Engineer: The target is a cytosolic protein from Bacillales, or possibly one domain of it: MDHANIGDFTKNPKTGEISKMSGGGHGQDNINFLEKNGIEYNIEKTYSNGVRVGNVPEHKSKGKRTGTGQAWFPENWTKEEIGRAGDYVANMSAHKDIADGITIFGEYNGVRVGVIKTNGEIGTIFPDNMIQP

The starting antibody Fv, numbered sequentially along its heavy (H:) and light (L:) chains, is: VH: EVQLVQSGAEVKKPGSSVKVSCKASGGTFKKFRISWVRQAPGQGLEWMGVIAVLSGYTNYAQKFQGRVTITADESTSTAYMELSSLRSEDTAVYYCARMKRGYNVLESWGQGTLVTVSS VL: NFMLTQPHSVSESPGKTVTISCTRSSGSIGGSVVQWYQQRPGSAPTTVIYESSKRPSGVPDRFSGSIDSSSNSASLTISGLKTEDEADYYCQSYDSSLRSLVFGGGTKLTVL

Computed backbone of the complex, before any changes:
Amino acid sequence: MDHANIGDFTKNPKTGEISKMSGGGHGQDNINFLEKNGIEYNIEKTYSNGVRVGNVPEHKSKGKRTGTGQAWFPENWTKEEIGRAGDYVANMSAHKDIADGITIFGEYNGVRVGVIKTNGEIGTIFPDNMIQP
Amino acid sequence: EVQLVQSGAEVKKPGSSVKVSCKASGGTFKKFRISWVRQAPGQGLEWMGVIAVLSGYTNYAQKFQGRVTITADESTSTAYMELSSLRSEDTAVYYCARMKRGYNVLESWGQGTLVTVSS
Amino acid sequence: NFMLTQPHSVSESPGKTVTISCTRSSGSIGGSVVQWYQQRPGSAPTTVIYESSKRPSGVPDRFSGSIDSSSNSASLTISGLKTEDEADYYCQSYDSSLRSLVFGGGTKLTVL
Repeated sequence: MDHANIGDFTKNPKTGEISKMSGGGHGQDNINFLEKNGIEYNIEKTYSNGVRVGNVPEHKSKGKRTGTGQAWFPENWTKEEIGRAGDYVANMSAHKDIADGITIFGEYNGVRVGVIKTNGEIGTIFPDNMIQP
Repeated sequence: EVQLVQSGAEVKKPGSSVKVSCKASGGTFKKFRISWVRQAPGQGLEWMGVIAVLSGYTNYAQKFQGRVTITADESTSTAYMELSSLRSEDTAVYYCARMKRGYNVLESWGQGTLVTVSS
Repeated sequence: NFMLTQPHSVSESPGKTVTISCTRSSGSIGGSVVQWYQQRPGSAPTTVIYESSKRPSGVPDRFSGSIDSSSNSASLTISGLKTEDEADYYCQSYDSSLRSLVFGGGTKLTVL
């Protein structure tokens, strides 16, 4: 849950200060954390349902540094709602037997939500950065 | 509430330099990005550049590259814009503003500093 | 890089509605983030629209912003015009390739 909501960060080993975003971070708590720590991010587009897409220039992953590779759930989605969306999508009958590492999609409360399972459990929950209703 | 207060008006001769200050109160200055925008009399807004205070990263509009230097002093919570090789066309009101992360909107504009370049 | 083009001036009567356009010269405006600033004579600009359509606290709901992908433009719409709305209005976008802000040329709104 903390992976999908607030995200993962590296730390400067000398100072212990937060350094670079490394993964996840699709909730408003991620944006709040980026703001708190002075980490640059850009919102390039906002879908009509409130999903925001953009980039984090100093992200560890190259695909998140420019363009719309990073997506955030609508601002009013709590970490609990993100979790419920993930549970809903992962438990759809069409997805019942989908293997770990395969991205599955479903619509929850007007948002197209992606889920990836790891070790039989929900590992990643994110909004689709390219397709929204 | 973030407030930005700028230094007073200046009269300069062509060929000289000007350094305008922008003192911040409220918020956490080291986490700010400060943009500088100018406006010649009767003209529109013109972006000059930005500093990200924490990293020291700067970026300047191409028109001002080589003439503008933007700096920040964390100990005094003050950003500076220095424009060199002044010409009469540089006569303008110079504003600082906080550039919000994410949407890159300018907020908390300073009151402006008139710089007049005349012989 | 791109330019934002605004009409030089617009005018309308109190109580009426005016729309100020902001047209992007290259690349798609579709879904882009556009800001709008109001500048009264002798004052610093203030934000009236951010994120293309949102109002900061204290900005009346008669101010609205929108994006039209077909004309590649953003619009600021002011309904119920008041004499206090007489000001210059600027649109602004971000050019991520240059990491730079781009302003429109500004529009003088006269309320007759």

Analyst: Every structure here, and every gain, loss or tie in binding, is a computational estimate rather than a measurement.

Engineer: What consequence does H:Met99Ile/L:Gly31Ser/L:Val33Asp have for binding?

Analyst: Predicted binding becomes far weaker, with no reliable pose. H:Met99 has no steady contact, while L:Gly31 and L:Val33 both graze target Glu44. An aspartate might repel that glutamate, but the three mutations cannot be separated. The start remains the parent sequence, the one each step builds on.

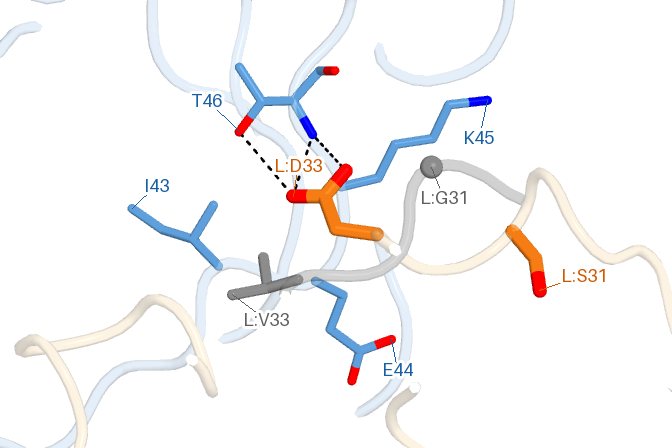
L:Val33Asp and L:Gly31Ser are shown with old side chains in gray, new ones in orange, and target Ile43, Glu44, Lys45 and Thr46 in blue. Dashes in these pictures mark polar contacts in a single prediction; some don't hold up in repeat predictions, and the text doesn't count them.

Engineer: Does H:Tyr103Val retain, exceed or fall short of the parent sequence's binding?

Analyst: It is predicted to fall short and is dropped. This CDR-H3 tyrosine rests against target Ile43, which valine hardly reaches. The shorter side chain probably buries less of that hydrophobic surface.

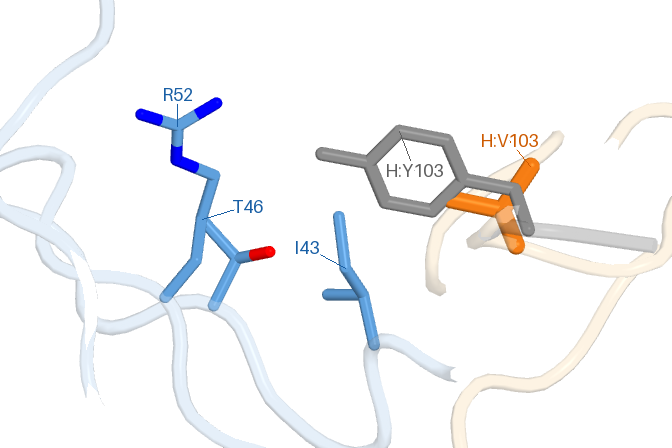
H:Tyr103Val is shown with target Ile43, Thr46 and Arg52.

Engineer: How would H:Lys31Val change engagement with the target?

Analyst: It strengthens modelled engagement and joins the parent sequence. The CDR-H1 lysine hydrogen-bonds to the backbone of target Lys36, whereas valine only brushes that region. Elsewhere, H:Arg101 trades its salt bridge with target Glu40 for packing against Glu35, and L:Tyr94 gains packing and a hydrogen bond with Glu40. The benefit may therefore be indirect.

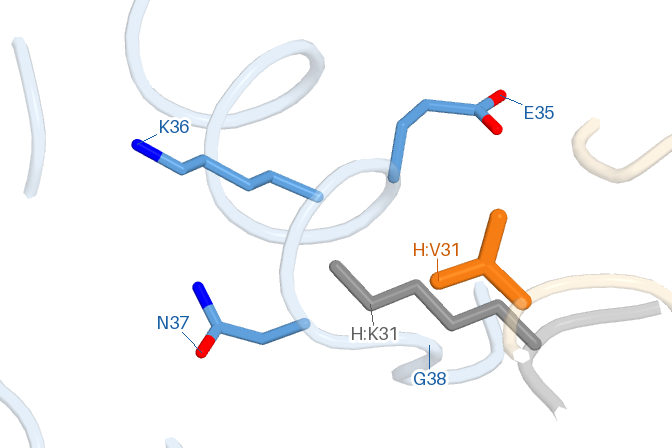
H:Lys31Val is shown with target Glu35, Lys36, Asn37 and Gly38.

Engineer: Any binding penalty from H:Ser55Thr/L:Ser96Leu?

Analyst: None; it's a predicted bonus, and both mutations carry forward. In CDR-L3, L:Ser96 contacts target Asn42 and hydrogen-bonds to Glu44 and Asn55; leucine instead lies against Pro57, a suitably nonpolar partner. In CDR-H2, threonine makes glancing contacts where serine has no steady ones. The pose also shifts: H:Leu54 meets target Glu35, while H:Arg101 leaves Gly38 and Tyr41, hydrogen-bonds to Asn32 and forms a salt bridge with Glu35. Neither mutation can take sole credit.

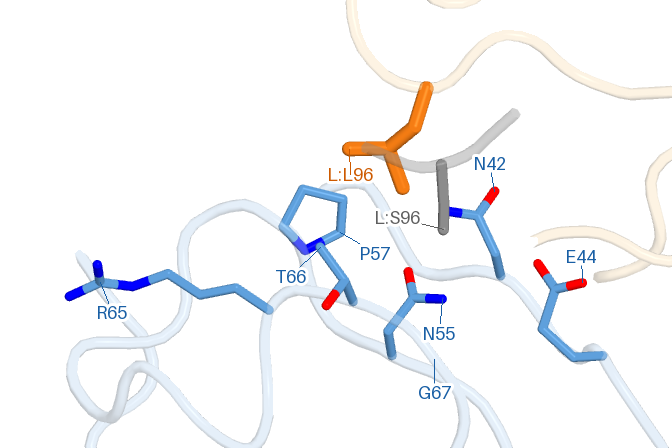
L:Ser96Leu is shown with target residues including Asn42, Glu44, Asn55 and Pro57.

Engineer: What does H:Arg101Pro do to binding?

Analyst: Computed binding is about unchanged, so the parent sequence keeps arginine. Proline replaces the polar links to target Asn32 and Glu35 with packing against Glu35 and Tyr41. H:Leu54 moves from target Glu35 to Asn37, H:Tyr103 loses a hydrogen bond to Thr46, and L:Glu51 comes off Lys45. The new packing seems to offset the losses.

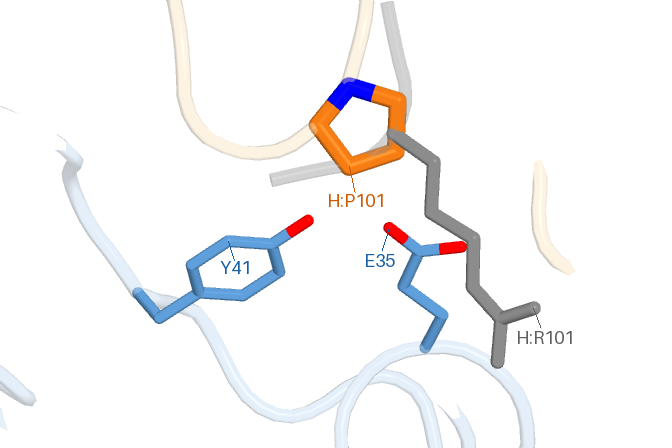
H:Arg101Pro is shown with target Glu35 and Tyr41, the old binder overlaid on the new pose.

Engineer: Does H:Leu54Phe/H:Gly102Gln/L:Tyr94Trp match, exceed or fall short of the parent sequence?

Analyst: It falls far short in the prediction, yields no dependable pose and is discarded. In the parent sequence, H:Leu54 touches target Glu35, H:Gly102 makes a backbone-to-backbone hydrogen bond with Ile43, and L:Tyr94 bonds to Glu40 while resting on Asn42. All three replacements add bulk. Glutamine could crowd the close backbone pairing, and tryptophan lacks tyrosine's hydroxyl, but neither effect is isolated.

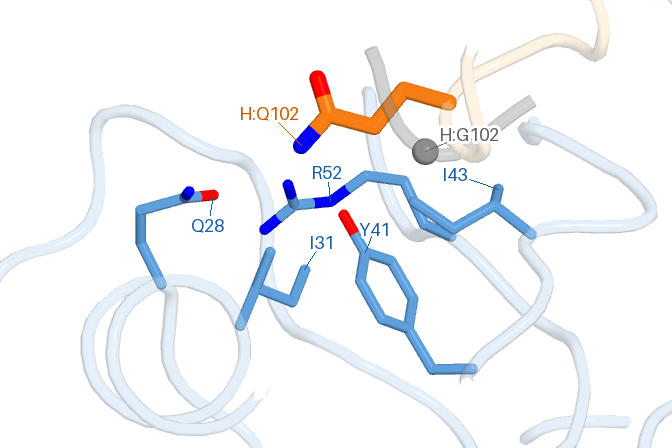
H:Gly102Gln is shown with target Gln28, Ile31, Tyr41, Ile43 and Arg52.

Engineer: How would H:Tyr103Trp/L:Leu96Asp change engagement?

Analyst: It greatly weakens predicted engagement, so the parent sequence stands. With no trustworthy pose, only the old contacts offer clues. Tryptophan may not fit where H:Tyr103 meets target Ile43 and bonds to Thr46, and aspartate puts a charge where L:Leu96 covers Pro57. Either could be responsible.

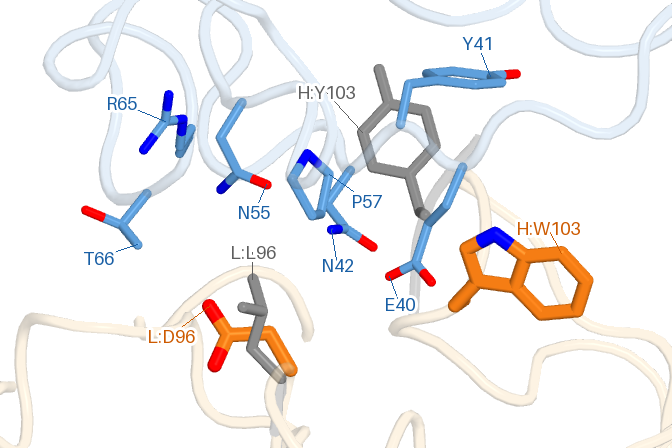
L:Leu96Asp and H:Tyr103Trp are overlaid on the earlier pose, with target residues including Tyr41, Asn42, Asn55 and Pro57.

Engineer: Any binding penalty from H:Arg101Lys/H:Tyr103Arg/L:Glu51Leu?

Analyst: Yes, a large predicted penalty, with no settled pose, and nothing is kept. Lysine preserves the charge that H:Arg101 offers target Glu35, but arginine removes the aromatic ring beside Ile43. In CDR-L2, leucine cannot reproduce the hydrogen bonds from L:Glu51 to target Thr46. Disruption around Ile43 and Thr46 is a plausible cause.

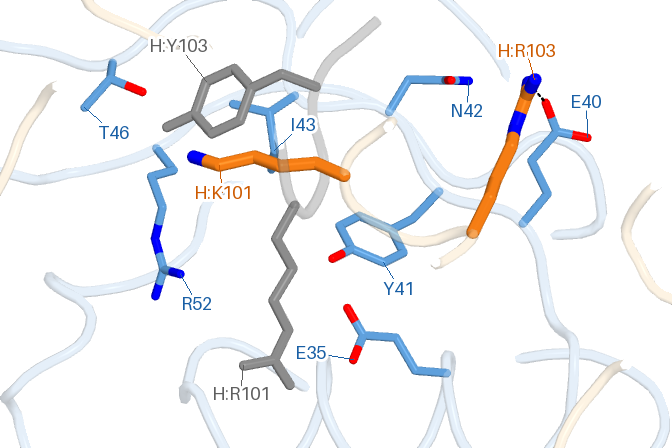
H:Arg101Lys and H:Tyr103Arg are shown with target residues including Glu35, Glu40, Ile43 and Thr46.

Engineer: What consequence does H:Leu54Ile/H:Tyr57Arg/L:Leu96Ser have?

Analyst: Binding is expected to become weaker, and the variant is set aside. H:Arg57 forms a salt bridge with target Glu58, where tyrosine has no steady contact. However, the two leucines' packing against target Glu35 and Pro57 dwindles to light touches. Those losses may outweigh the added charge pair.

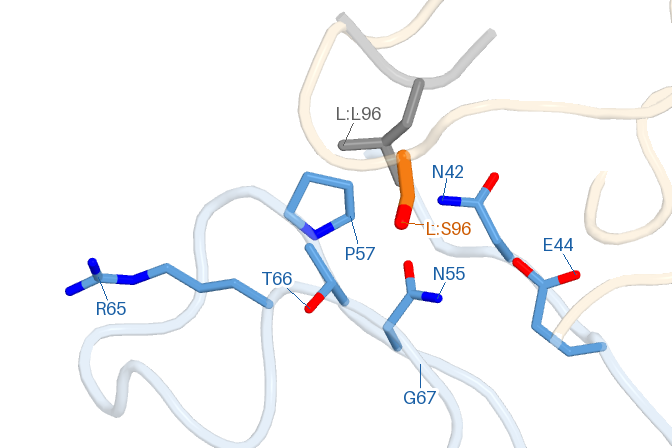
L:Leu96Ser is shown with target residues including Asn42, Asn55 and Pro57.

Engineer: Does L:Arg99Glu retain, exceed or fall short of the parent sequence's binding?

Analyst: Its computed binding falls far short, without a credible pose, so arginine stays. That CDR-L3 side chain forms salt bridges with target Glu40 and Glu58. Reversing its charge probably turns attraction into repulsion, and here the loss belongs to a single mutation.

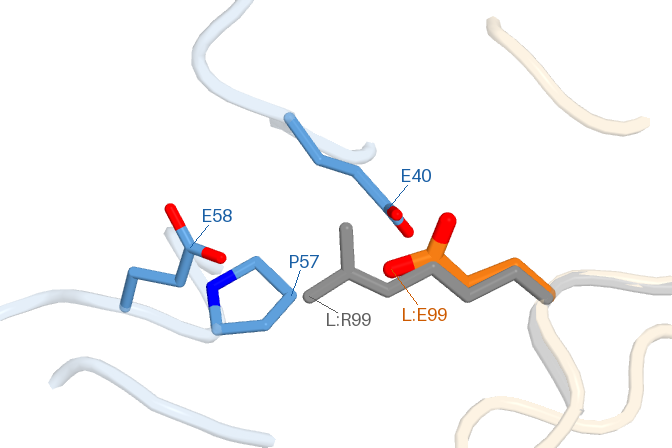
L:Arg99Glu is overlaid on the earlier pose, with target Glu40, Pro57 and Glu58.

Engineer: How would H:Leu54Val/L:Ser32Asp alter engagement?

Analyst: It sharply weakens modelled engagement, leaves the placement uncertain and is dropped. Valine may be too short to reach target Glu35 as leucine does. L:Ser32, in CDR-L1, skims target Glu44, so an aspartate there could be repelled. The pair does not distinguish these explanations.

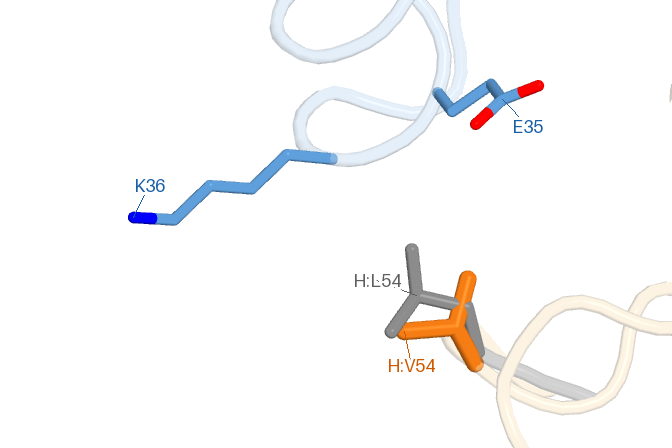
H:Leu54Val is overlaid on the earlier pose, with target Glu35 and Lys36.

Engineer: Any binding penalty from H:Val31Arg/H:Arg101Pro/L:Leu96Ser?

Analyst: None; the prediction is a bonus, and this becomes the parent sequence. H:Arg31 lies against target Lys36, where valine has no steady contact. H:Pro101 again exchanges polar links for packing against target Glu35 and Tyr41, and L:Ser96 swaps leucine's Pro57 contact for a hydrogen bond to Asn55. H:Gly102 gains a backbone bond to target Tyr41, H:Thr55 meets Gly38 and H:Leu54 moves to Asn37, although the light chain loses a bond to Glu44 and packing against Lys45. Proline alone is neutral, and the serine also appears in a losing variant, so the gain may come from H:Arg31 or from the combination.

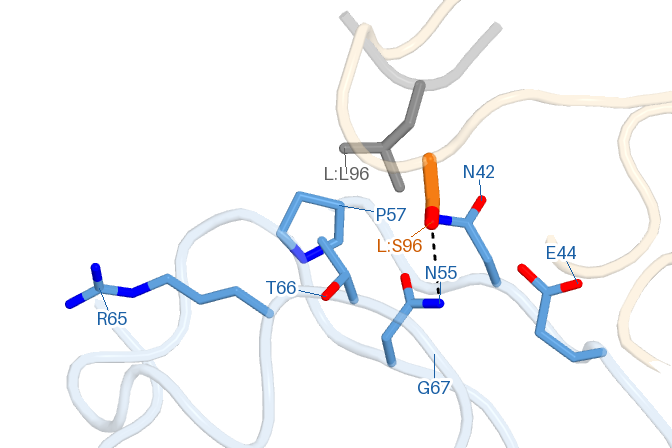
L:Leu96Ser is shown with target residues including Asn42, Glu44, Asn55 and Pro57.

Engineer: What does H:Pro101Arg/L:Ser32Asn do to binding?

Analyst: Predicted binding becomes much weaker, and neither mutation is kept. Arginine retains proline's partners, adds target Gly38 and forms a salt bridge with Glu40, as does H:Arg33. L:Asn32 turns a faint touch on target Glu44 into a backbone hydrogen bond. Meanwhile, H:Leu54 and H:Thr55 lose their packing, and L:Tyr94 loses its bond to target Glu40. These mixed changes do not explain so large a drop.

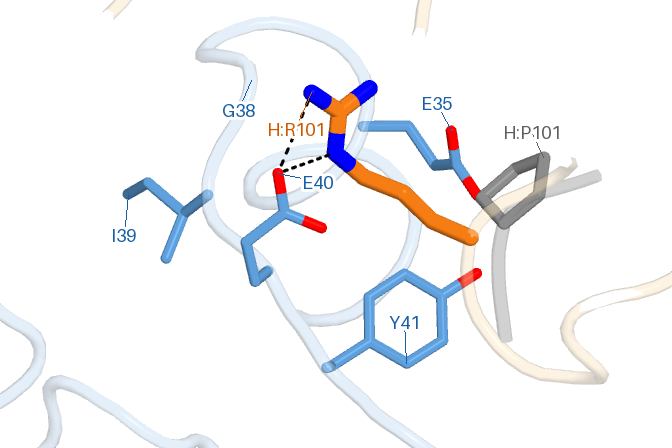
H:Pro101Arg is shown with target Glu35, Gly38, Ile39, Glu40 and Tyr41.

Engineer: Does L:Glu51Leu/L:Arg99Ser match, exceed or fall short of the parent sequence?

Analyst: It is predicted to fall far short, has no convincing pose and is discarded. L:Glu51 now lacks a steady contact, whereas L:Arg99 bridges target Glu40 and Glu58 and leans on Pro57. Losing arginine is the likelier cause, in keeping with the earlier charge reversal, though leucine may contribute.

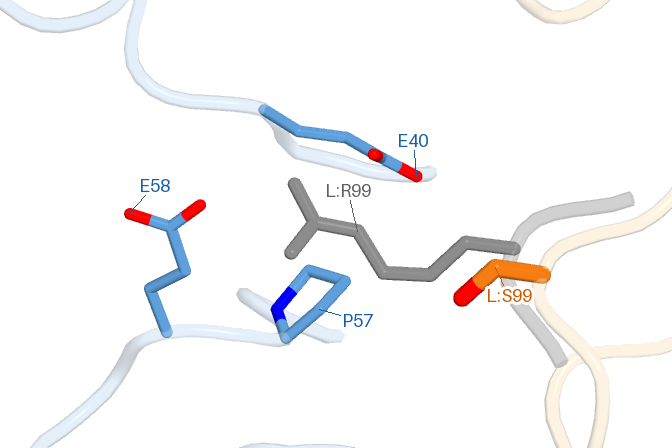
L:Arg99Ser is overlaid on the earlier pose, with target Glu40, Pro57 and Glu58.

Engineer: How would H:Thr55Ser/L:Ser32Asn/L:Val33Asp change engagement?

Analyst: It greatly weakens computed engagement, so the parent sequence holds. L:Asn32 hydrogen-bonds to target Glu44, which serine only skims. L:Asp33 replaces valine's packing there with a backbone bond, contacts target Lys45 and bonds to Thr46. But the pose shifts: H:Ser55 loses threonine's contact with target Gly38, H:Leu54 leaves Asn37, and H:Pro101 leaves Glu35 and Tyr41. New hydrogen bonds, which must compete with water, may not repay that lost packing.

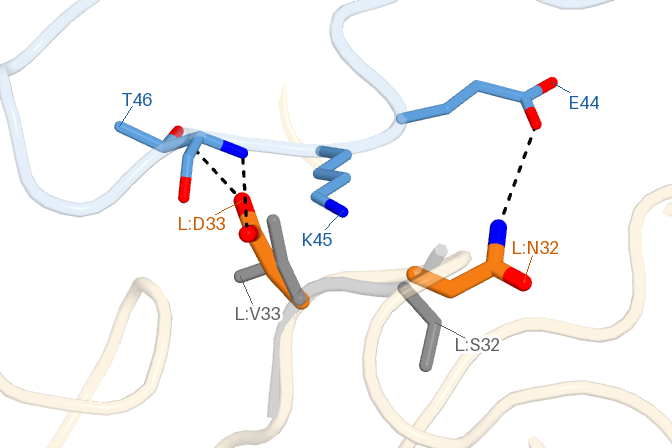
L:Val33Asp and L:Ser32Asn are shown with target Glu44, Lys45 and Thr46, the old binder overlaid on the new pose.

Engineer: Any binding penalty from H:Arg33Lys/L:Val33Glu?

Analyst: Yes, a heavy predicted penalty, with no reliable pose, and both are dropped. H:Arg33 only grazes target Glu40, and lysine keeps its charge. L:Val33 sits against target Glu44, so glutamate would bring like charges together. That fits both variants with aspartate here, although none of them changes this position alone.

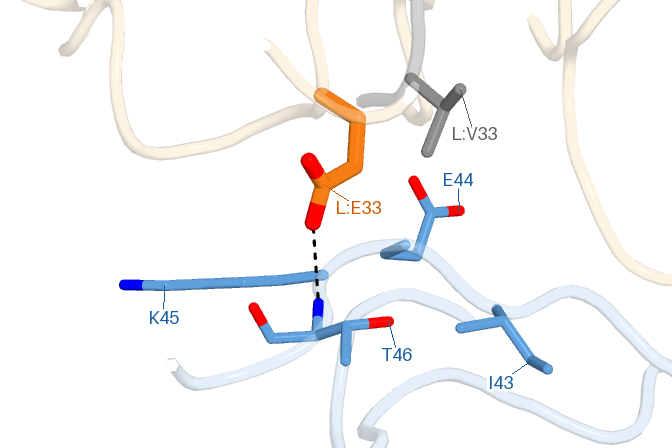
L:Val33Glu is shown with target Ile43, Glu44, Lys45 and Thr46.

Engineer: Which design comes out best overall?

Analyst: The current parent sequence, which is predicted to bind far better than the start. Its net mutations are H:Lys31Arg/H:Ser55Thr/H:Arg101Pro, with the light chain back where it began: VH: EVQLVQSGAEVKKPGSSVKVSCKASGGTFKRFRISWVRQAPGQGLEWMGVIAVLTGYTNYAQKFQGRVTITADESTSTAYMELSSLRSEDTAVYYCARMKPGYNVLESWGQGTLVTVSS VL: NFMLTQPHSVSESPGKTVTISCTRSSGSIGGSVVQWYQQRPGSAPTTVIYESSKRPSGVPDRFSGSIDSSSNSASLTISGLKTEDEADYYCQSYDSSLRSLVFGGGTKLTVL

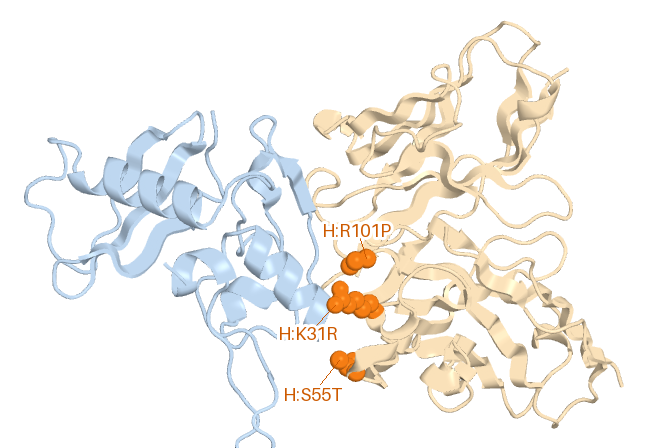
The final complex is shown with the target in pale blue, the binder in pale orange and the side chains that differ from the start as orange spheres.

Engineer: What does this target want from a binder?

Analyst: The predictions favor a CDR-H3 lying closely along target Tyr41 to Ile43. Small H:Gly102 pairs with that backbone, aromatic H:Tyr103 covers Ile43, polar H:Asn104 bonds to Asn42, and compact H:Pro101 meets Glu35 and Tyr41. Alongside, H:Arg31, H:Leu54 and H:Thr55 supply packing against target Lys36, Asn37 and Gly38 respectively.

On the light chain, they favor positive L:Arg99 between target Glu40 and Glu58, hydrogen bonds from L:Tyr94 to Glu40 and L:Ser96 to Asn55, and uncharged L:Val33 beside Glu44. L:Leu96 is also accommodated in an earlier parent sequence.

The clearest things to avoid are reversing the charge of L:Arg99 and shrinking H:Tyr103 to valine, since each lowers predicted binding by itself. Combined mutations also argue, less directly, against acidic side chains near target Glu44, added bulk at H:Gly102, and polar contacts gained at the expense of existing packing.